# Side-chain swaps at a nanobody interface with a DUF4242 protein

The target was the DUF4242 domain-containing protein from Ramlibacter algicola.

Target sequence: MPRFVIERDIPHLGQWTPTDLQAASRTSCGVLQAMGPQVQWVHSYVTGDKMYCVYQAADEELVREHARRGGFPANAVNRILSVIDPTTAETQPA

Starting nanobody (VHH), numbered sequentially along the chain: QVQLQESGGGLVQPGGSLRLSCIASGRTDSIVQMGWFRQVPGKERTFVSGIFLKIELTYYVNSVKGRFTISRDRAKNTVYLQMNSLKPEDTAVYYCAAEGMDESLPYWGQGTQVTVSS

Computed backbone of the complex, before any changes:
């Protein structure tokens, strides 16, 4: 199943309280339950003014539909083609 | 296109209150969040408060928490900022902003002056 990175511009995000984050997360989970298994939230990175969300979905439109139903911005949606880390520097295939 | 019109600014004494309004018009169905920013001359525009319109999740810069309340009226496509316990440091031009689902840049209003002085 393809993975996507979503950028969400949220002013002052880094100063949100745990209660604010919980409320947003509950909304996202509720939308995902209604949409079924073709879209899955993996995790999100909370930064100062931008959230980076990682989703698995059958296609990009499901990611945008999740954003629309939840009322969250989806300022950029990019398909993840590969993931690299320090082990990528090794000389042998895994 | 989205157009934003602010109103409700003015002169008020310290400890007073004002209510700002922002009416959105045009293609408003695509707006996912709205908010308020403020600017003091010679400084950058800074965040004050925001709201996700569908779920009405509200958030604030720390310096206004407990004093300012953002809200919306869905029927009027209007967002409000109730400003209580105003301080001289709240003096600024207040701008309404709106952001669409797929857009990279927000829409801005013309601004409304808020002045807090004795």
């Amino acid at each position: 199943m393809p993975r996507f990175v979503i950028e969400r511009d949220i002013p002052h995000l880094g100063q949100w309280t745990p209660t604010d984050l919980q409320a947003a997360s509950r909304t996202s989970c509720g939308v995902l339950q209604a949409m079924g298994p073709q879209v899955q939230w993996v995790h999100s990175y909370v930064t100062g003014d931008k959230m980076y969300c990682v989703y698995q979905a059958a296609d990009e439109e499901l990611v945008r539909e999740h954003a629309r139903r939840g009322g969250f911005p989806a300022n950029a949606v990019n398909r993840i083609l590969s993931v690299i880390d320090p082990t990528t520097a090794e000389t042998q295939p895994a | 296109q989205v157009q934003l019109q602010e109103s409700g600014g003015g002169l008020v004494q310290p400890g007073g209150s004002l209510r700002l309004s922002c009416i959105a018009s045009g293609r408003t169905d695509s707006i996912v969040q709205m908010g308020w920013f403020r600017q003091v001359p010679g400084k950058e525009r800074t965040f004050v408060s925001g709201i996700f319109l569908k779920i009405e999740l509200t958030y604030y810069v720390n310096s206004v928490k407990g004093r300012f309340t953002i809200s919306r009226d869905r029927a009027k496509n209007t967002v409000y900022l109730q400003m209580n316990s105003l301080k001289p440091e709240d003096t600024a031009v207040y701008y309404c902003a709106a952001e669409g689902m797929d857009e990279s840049l927000p829409y801005w209003g013309q601004g409304t002056q808020v002045t807090v002085s004795s």

All structures and effects on binding described here were computed, not measured.

## The CDR loops and the surface around target Trp16

The predicted affinity of the Asp102Val mutant stayed about level with that of the starting nanobody, which remained the working design. Binder Asp102, in CDR3, had formed a salt bridge with target Arg64, whereas valine only grazed target Arg64, Ala74 and Asn75. Binder Met101 gained packing against target Pro73, and binder Glu99 lost its hydrogen bond to target Asn75. The salt bridge therefore appeared dispensable.

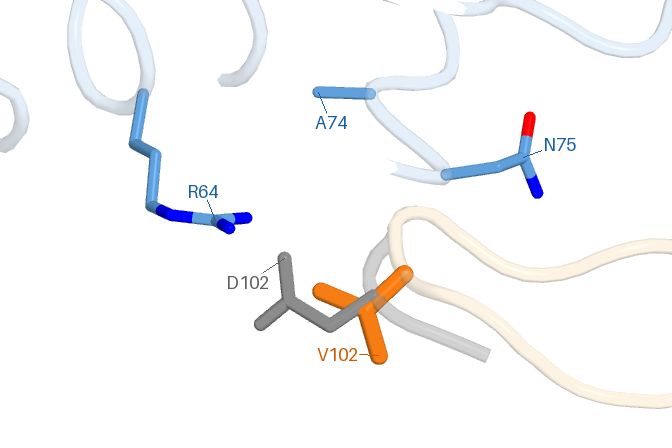
Asp102Val is shown with the old side chain in gray, the new one in orange, and target Arg64, Ala74 and Asn75 in blue. Dashes in these pictures mark polar contacts in a single prediction; some don't hold up in repeat predictions, and the text doesn't count them.

The binder bearing Leu57Ser + Glu99His was predicted to hold the target less well than the working design. In CDR2, Leu57 had rested against target Trp16 and Ala24, while Glu99 in CDR3 had bonded to target Asn75 close to the like charge of target Asp9. The mutant could not be placed reliably. Loss of leucine's nonpolar surface was a plausible cost, but the two swaps were not separated.

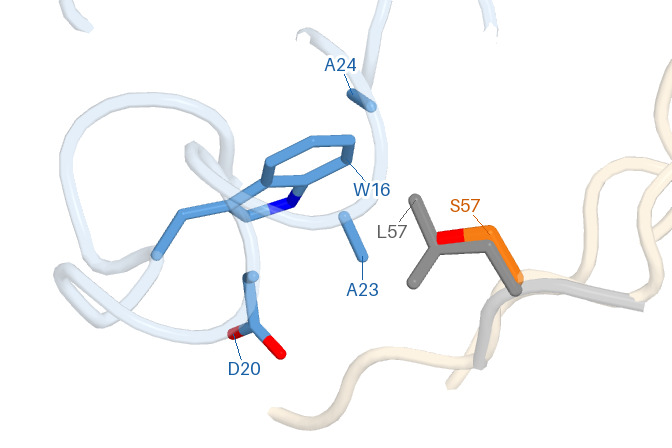
Leu57Ser is overlaid on the earlier design's pose, beside target Trp16, Asp20, Ala23 and Ala24.

When CDR1 was modified through Val32Tyr, computed affinity fell sharply. The binder's valine had lain against target Pro73, and no dependable binding arrangement emerged for the tyrosine mutant. The site may have lacked room for an aromatic ring.

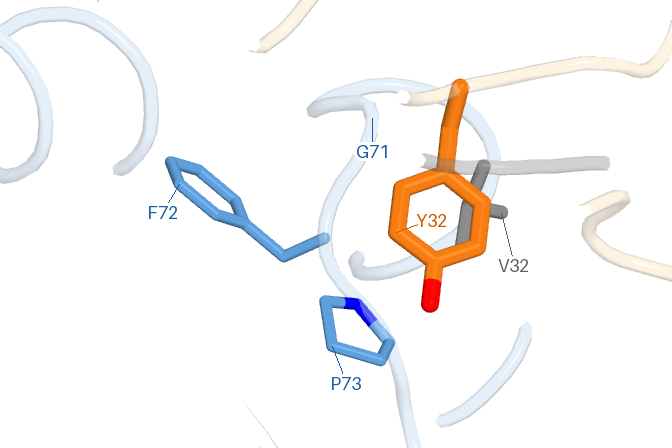
Val32Tyr is shown with target Gly71, Phe72 and Pro73.

Phe52Trp, in CDR2, amounted to a downgrade in predicted binding. The phenylalanine had contacted target Ile10 and Trp16, but the mutant's position on the target was uncertain. Tryptophan is also aromatic and largely nonpolar, which suggested that its extra bulk was the difficulty.

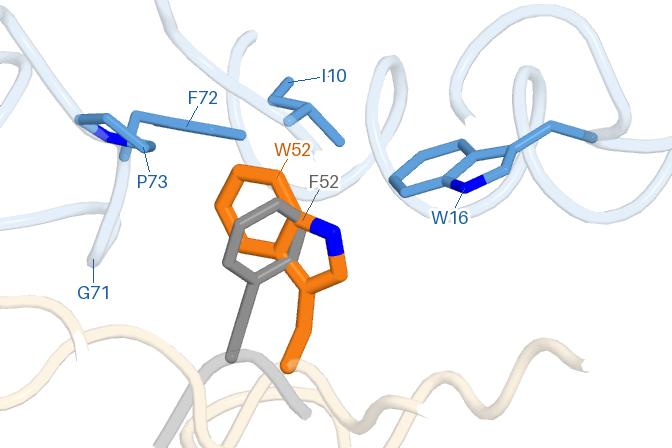
Phe52Trp is shown among target Ile10, Trp16, Gly71, Phe72 and Pro73.

The main effect of Phe52Tyr + Tyr59Arg + Gly100Ser was a much weaker modelled interaction. Both CDR2 aromatics had packed against target Ile10 and Trp16, while Gly100 in CDR3 had made no consistent contact. Bringing a hydroxyl and a charge to that hydrophobic patch may have been costly, although no trustworthy complex was obtained and no single swap could be blamed.

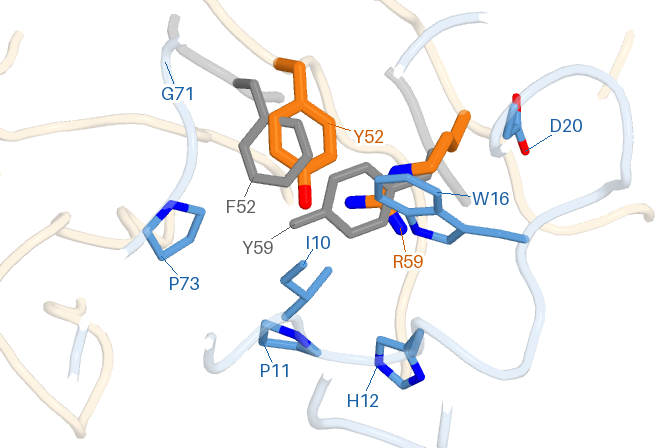
Phe52Tyr and Tyr59Arg are shown near target Ile10, Pro11, His12 and Trp16.

The expected affinity of the Lys54Phe mutant sank below that of the working design. Lys54, in CDR2, had hydrogen-bonded to the backbone of target Arg69 and lain along target Arg69 and Gly71. The new contacts were unresolved, but a phenylalanine side chain cannot donate that bond, which may explain the decline.

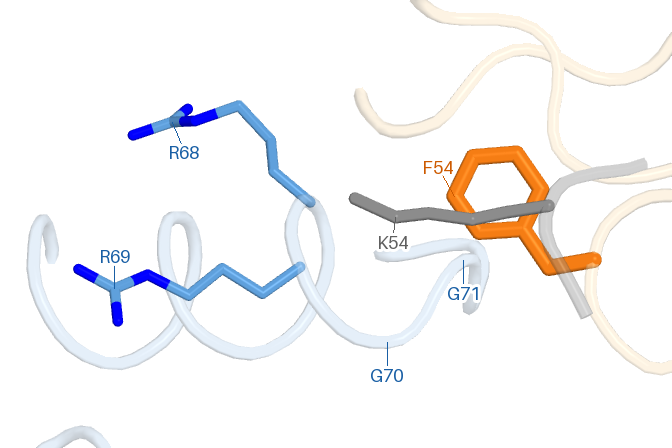
Lys54Phe is shown beside target Arg68, Arg69, Gly70 and Gly71.

The binder carrying Ile55Leu + Met101Pro was predicted to bind less well than the working design. Ile55, in CDR2, had touched target Thr27 and Phe72. Met101, in CDR3, had packed against target Ala67 and Arg68 and shared a backbone hydrogen bond with target Ala74. Proline lacks an amide hydrogen and restricts the backbone, so it could have disrupted this pairing. The mutant's placement was unreliable, however, and a cost from the leucine could not be excluded.

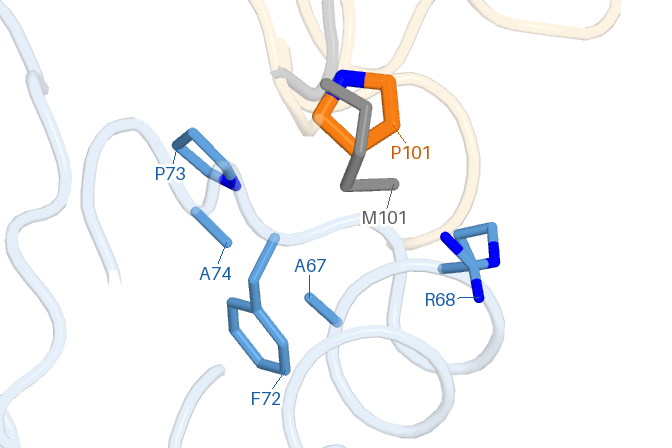
Met101Pro is shown with target Ala67, Arg68, Phe72, Pro73 and Ala74.

With CDR2 altered through Leu57Tyr + Thr58Tyr, computed affinity fell. Binder Leu57 had contacted target Trp16 and Ala24, whereas Thr58 had scarcely reached target Asp20. Two adjacent rings may have crowded this face, but there was no convincing structure in which to check this.

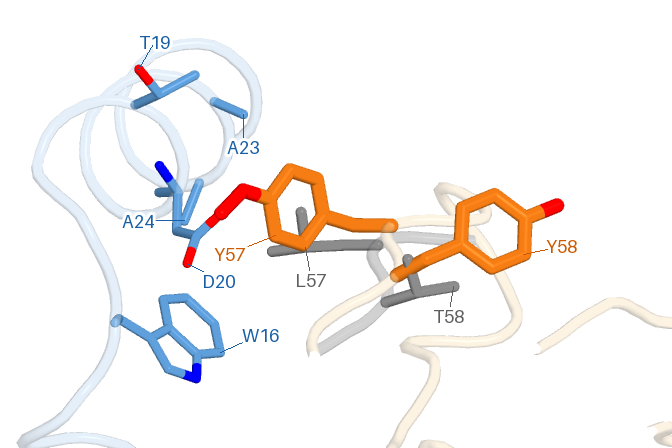
Leu57Tyr + Thr58Tyr is shown near target Trp16, Thr19, Asp20, Ala23 and Ala24.

Phe52Arg represented a large downgrade in predicted binding. It replaced the binder ring that had met target Ile10 and Trp16 with a long, charged side chain, and the mutant found no well-defined orientation. The penalty for burying charge among nonpolar groups was a likely cause.

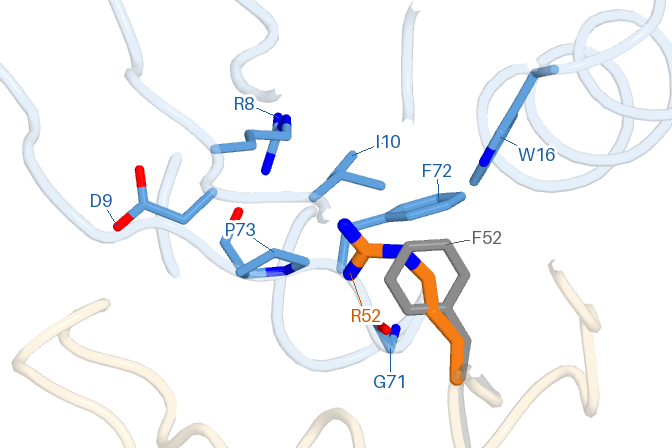
Phe52Arg is overlaid on the earlier design's pose, near target Asp9, Ile10, Trp16 and Phe72.

The notable effect of Phe52Leu was a much stronger modelled interaction, and this mutant became the working design. Leucine kept the contact with target Trp16 but gave up that with target Ile10, while binder Tyr59 gained packing against target His12. These modest changes did not account for the size of the gain. A smaller, nonaromatic hydrophobe may have let CDR2 settle more comfortably.

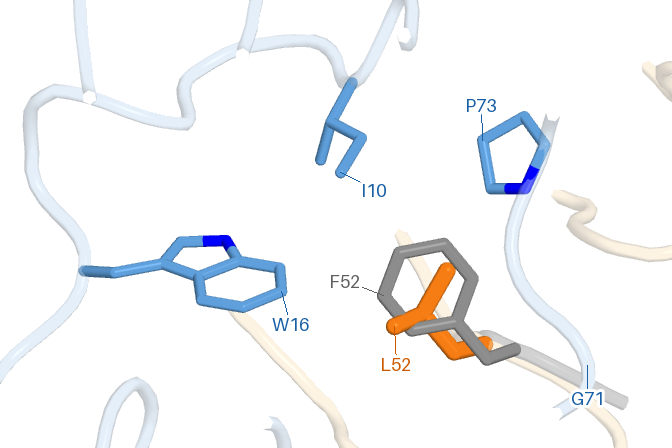
Phe52Leu is shown with target Ile10, Trp16, Gly71 and Pro73.

## Around target Pro73 and Asp9

The Met101Ser mutant's predicted affinity stayed about level with that of the working design, and the swap was not kept. Serine lost the packing against target Ala67 and Arg68 but preserved the backbone bond with target Ala74. Binder Tyr59 also lost contact with target His12. The backbone at position 101 seemed to matter more than the methionine side chain.

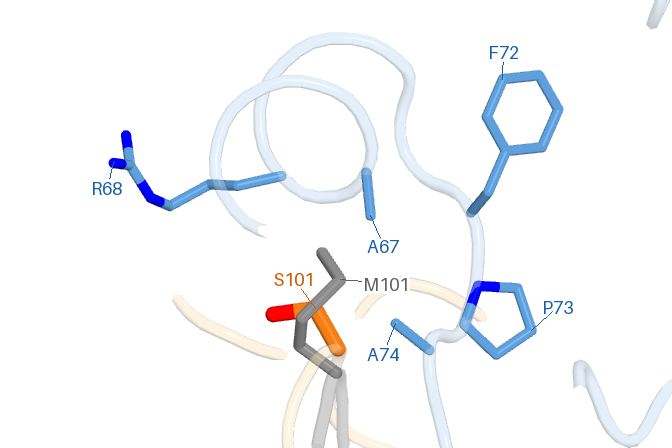
Met101Ser is shown beside target Ala67, Arg68, Phe72, Pro73 and Ala74.

The binder bearing Val32Trp was predicted to hold the target far less well than the working design. Tryptophan retained valine's contact with target Pro73 and reached target Ile10 as well. However, the hydrogen bonds from binder Gln33 to the target Asp9 backbone and from binder Met101 to target Ala74 both disappeared. The ring may have wedged the surfaces apart, consistent with the earlier result for tyrosine.

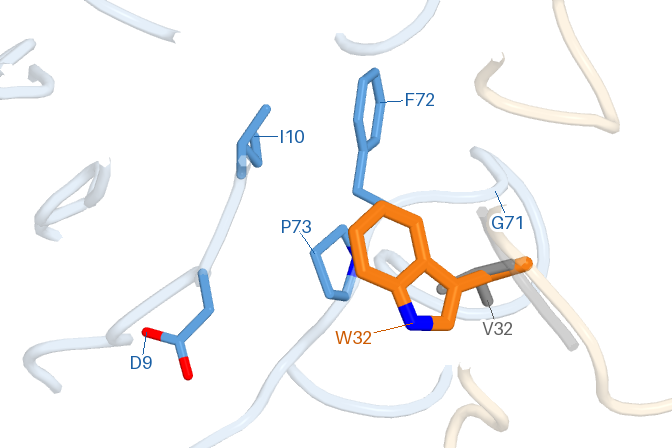
Val32Trp is shown among target Asp9, Ile10, Gly71, Phe72 and Pro73.

Modification through Leu52Lys + Glu99His lowered computed affinity steeply. Binder Leu52 had lain against target Trp16, and binder Glu99 had bonded to target Asn75 near target Asp9. Neither replacement could be located with confidence. Charge at position 52 was again suspect, as with arginine, but histidine at 99 was never examined alone and may have contributed.

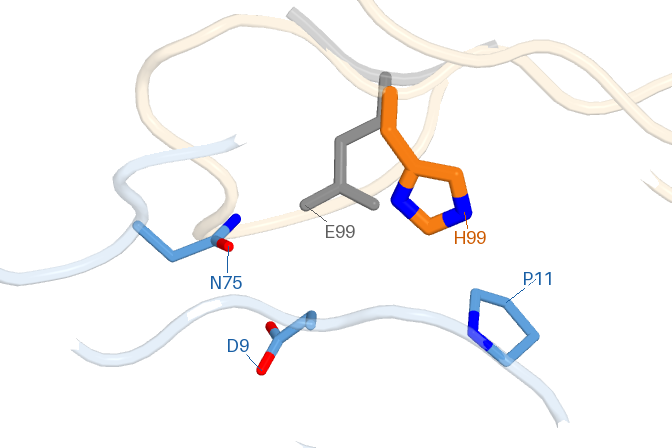
Glu99His is overlaid on the earlier design's pose, with target Asp9, Pro11 and Asn75.

Gln33Ile + Glu99Gln + Glu103Arg was an upgrade in predicted binding, and all three swaps joined Leu52 in the working design. In CDR1, Ile33 traded a hydrogen bond to the target Asp9 backbone for nonpolar contact with target Ile10 and Pro73. In CDR3, neutral Gln99 packed against target Asp9, where glutamate had presented a like charge, but no longer bonded to target Asn75. Binder Arg103 kept that position's backbone bond to Asn75.

Elsewhere, binder Tyr59 gained packing against target Pro11 and a bond to its backbone, and the binder Gly100 backbone bonded to target Asn75. Binder Tyr60 and Val61 lost their contacts with target His12. Reduced repulsion and added hydrophobic contact were both plausible benefits, but their shares could not be assigned.

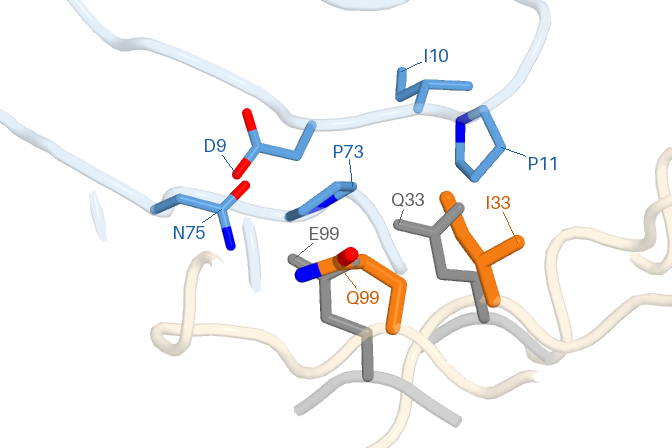
Gln33Ile and Glu99Gln are shown with target Asp9, Ile10, Pro11, Pro73 and Asn75.

## The charged rim and the neighboring nonpolar contacts

The overall effect of Asp102Tyr + Ser104Arg was a stronger modelled interaction, and both CDR3 swaps were carried into the working design. Position 102 exchanged its salt bridge with target Arg64 for a hydrogen bond to target Arg68. Ser104 had only brushed target Asp9 and Asn75, whereas arginine formed salt bridges with target Glu7 and Asp9 and packed against Asn75. Pairing with these acids may have outweighed the nearby like charge of target Lys50, though this mutant isolated neither swap.

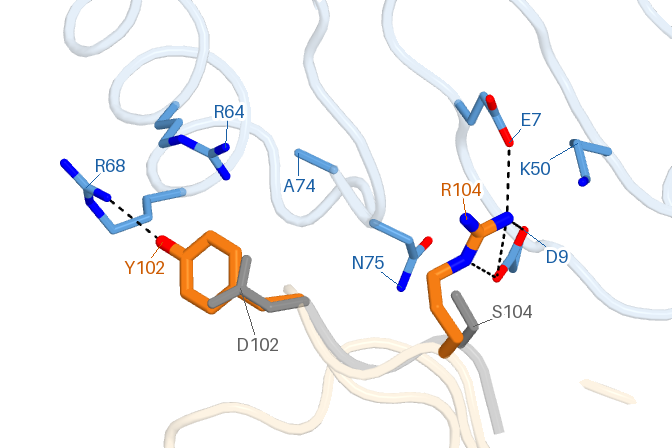
Asp102Tyr + Ser104Arg is shown with target Glu7, Asp9, Lys50, Arg64, Arg68 and Asn75.

The expected affinity of the Leu52Ser mutant dropped below that of the working design. The CDR2 leucine had by then been contacting target Trp16 and Phe72, whereas serine made only glancing contact with target Gly71. Binder Ile33 shifted from target Pro73 to Pro11, binder Ile55 gained target Ala24 and Phe72, and binder Lys54 lost its packing against target Arg69. Serine was apparently too small or too polar for the site, despite these adjustments.

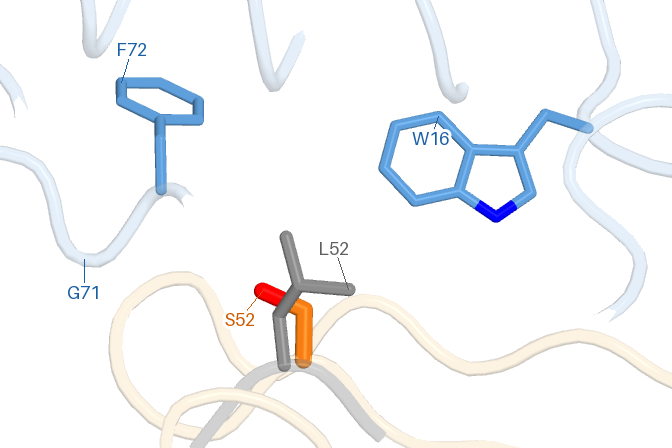
Leu52Ser is shown beside target Trp16, Gly71 and Phe72.

The binder carrying Met101Trp was predicted to bind less well than the working design. Tryptophan kept the contacts with target Ala67, Arg68, Phe72 and Ala74, exchanged target Pro73 for Gly71, and added a backbone bond to target Asn75. Binder Val32 also reached target Phe72. However, binder Gln99 and Arg104 lost their packing against target Asp9 and Asn75, respectively, so accommodating the ring may have displaced the rest of CDR3.

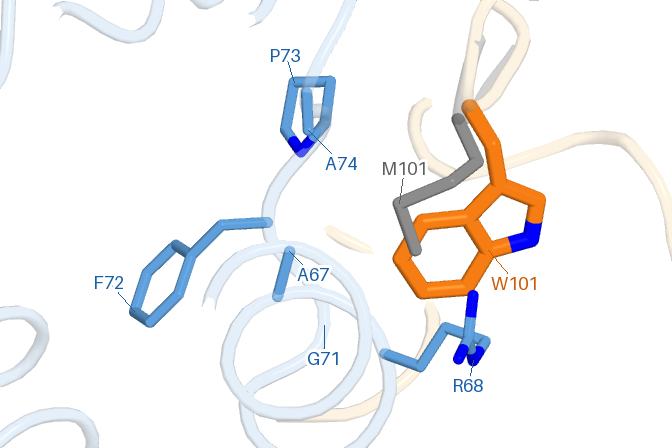
Met101Trp is shown among target Ala67, Arg68, Gly71, Phe72, Pro73 and Ala74.

When CDR3 was modified through Tyr102Gly, computed affinity fell. The hydrogen bond to target Arg68 vanished, leaving only faint contact with target Ala74 and Asn75. Binder Gln99 lost its packing against target Asp9, while binder Val32 gained target Phe72. This single swap suggested that tyrosine contributed, although glycine's flexibility could also have loosened the loop.

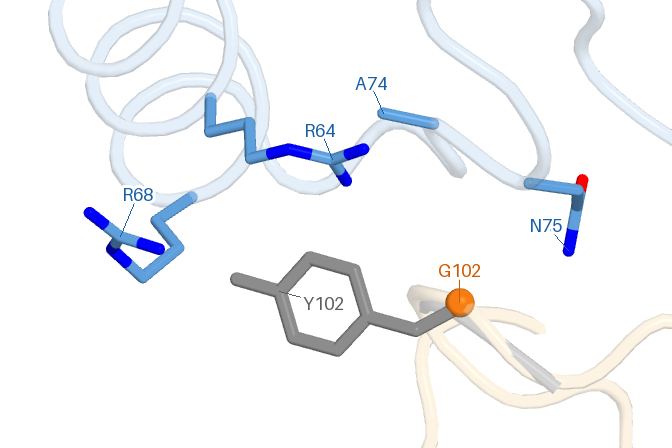
Tyr102Gly is shown with target Arg64, Arg68, Ala74 and Asn75.

Tyr102Gln + Arg104Ile amounted to a downgrade in predicted binding. Glutamine bonded to target Arg64 in place of Arg68. Isoleucine merely skimmed target Asp9, forfeiting the salt bridges with target Glu7 and Asp9 and the packing against Asn75, and binder Gln99 again lost its contact with Asp9. The missing charge pairing was a likely cost, though it could not be separated from the loss of tyrosine.

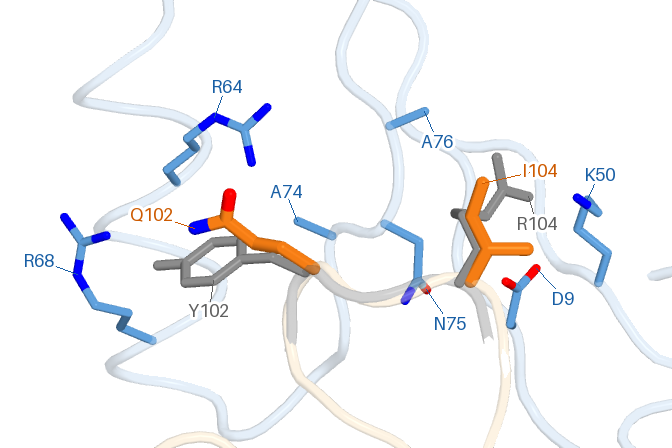
Tyr102Gln + Arg104Ile is shown near target Asp9, Lys50, Arg64, Arg68 and Asn75.

## The interface as a whole

The best design carried Gln33Ile + Phe52Leu + Glu99Gln + Asp102Tyr + Glu103Arg + Ser104Arg. It was predicted to bind far better than the starting nanobody, and its interface was modelled with confidence.

Final sequence: QVQLQESGGGLVQPGGSLRLSCIASGRTDSIVIMGWFRQVPGKERTFVSGILLKIELTYYVNSVKGRFTISRDRAKNTVYLQMNSLKPEDTAVYYCAAQGMYRRLPYWGQGTQVTVSS

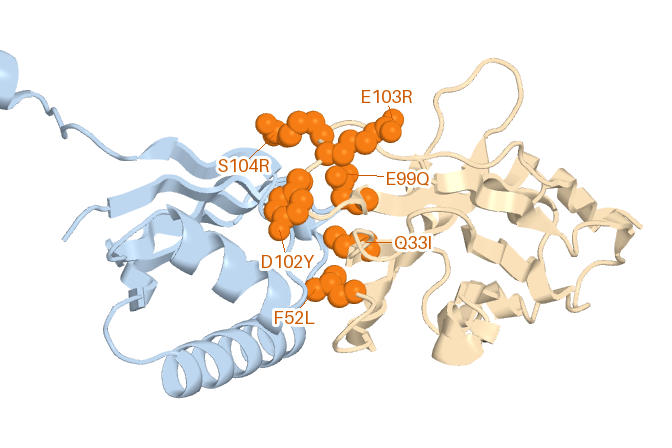
The final complex is shown with the target in pale blue, the binder in pale orange, and side chains that differ from the start as orange spheres.

The predictions favored compact hydrophobic side chains against the target's Ile10, Trp16, Phe72 and Pro73. Binder position 52 was the clearest case, since leucine outperformed both phenylalanine and serine, while tryptophan and arginine fared worse than phenylalanine. Position 32 favored valine over large aromatics. Binder Ile33, Ile55, Leu57, Tyr59 and framework Phe47 completed the nonpolar face, with Lys54 bonding to the target Arg69 backbone at its edge.

In CDR3, the predictions favored a backbone able to bond to target Ala74 and Asn75 through binder positions 100, 101 and 103, with either methionine or serine tolerated at 101. They also favored a less acidic loop, with neutral glutamine at 99, tyrosine at 102 facing target Arg68, and arginines at 103 and 104, the latter reaching target Glu7 and Asp9. These residues arrived in groups, so their individual benefits were less certain. The features to avoid, by these predictions, were bulky rings at binder positions 32, 52, 54 and 101, a charged or very small side chain at 52, glycine at 102, and possibly proline at 101.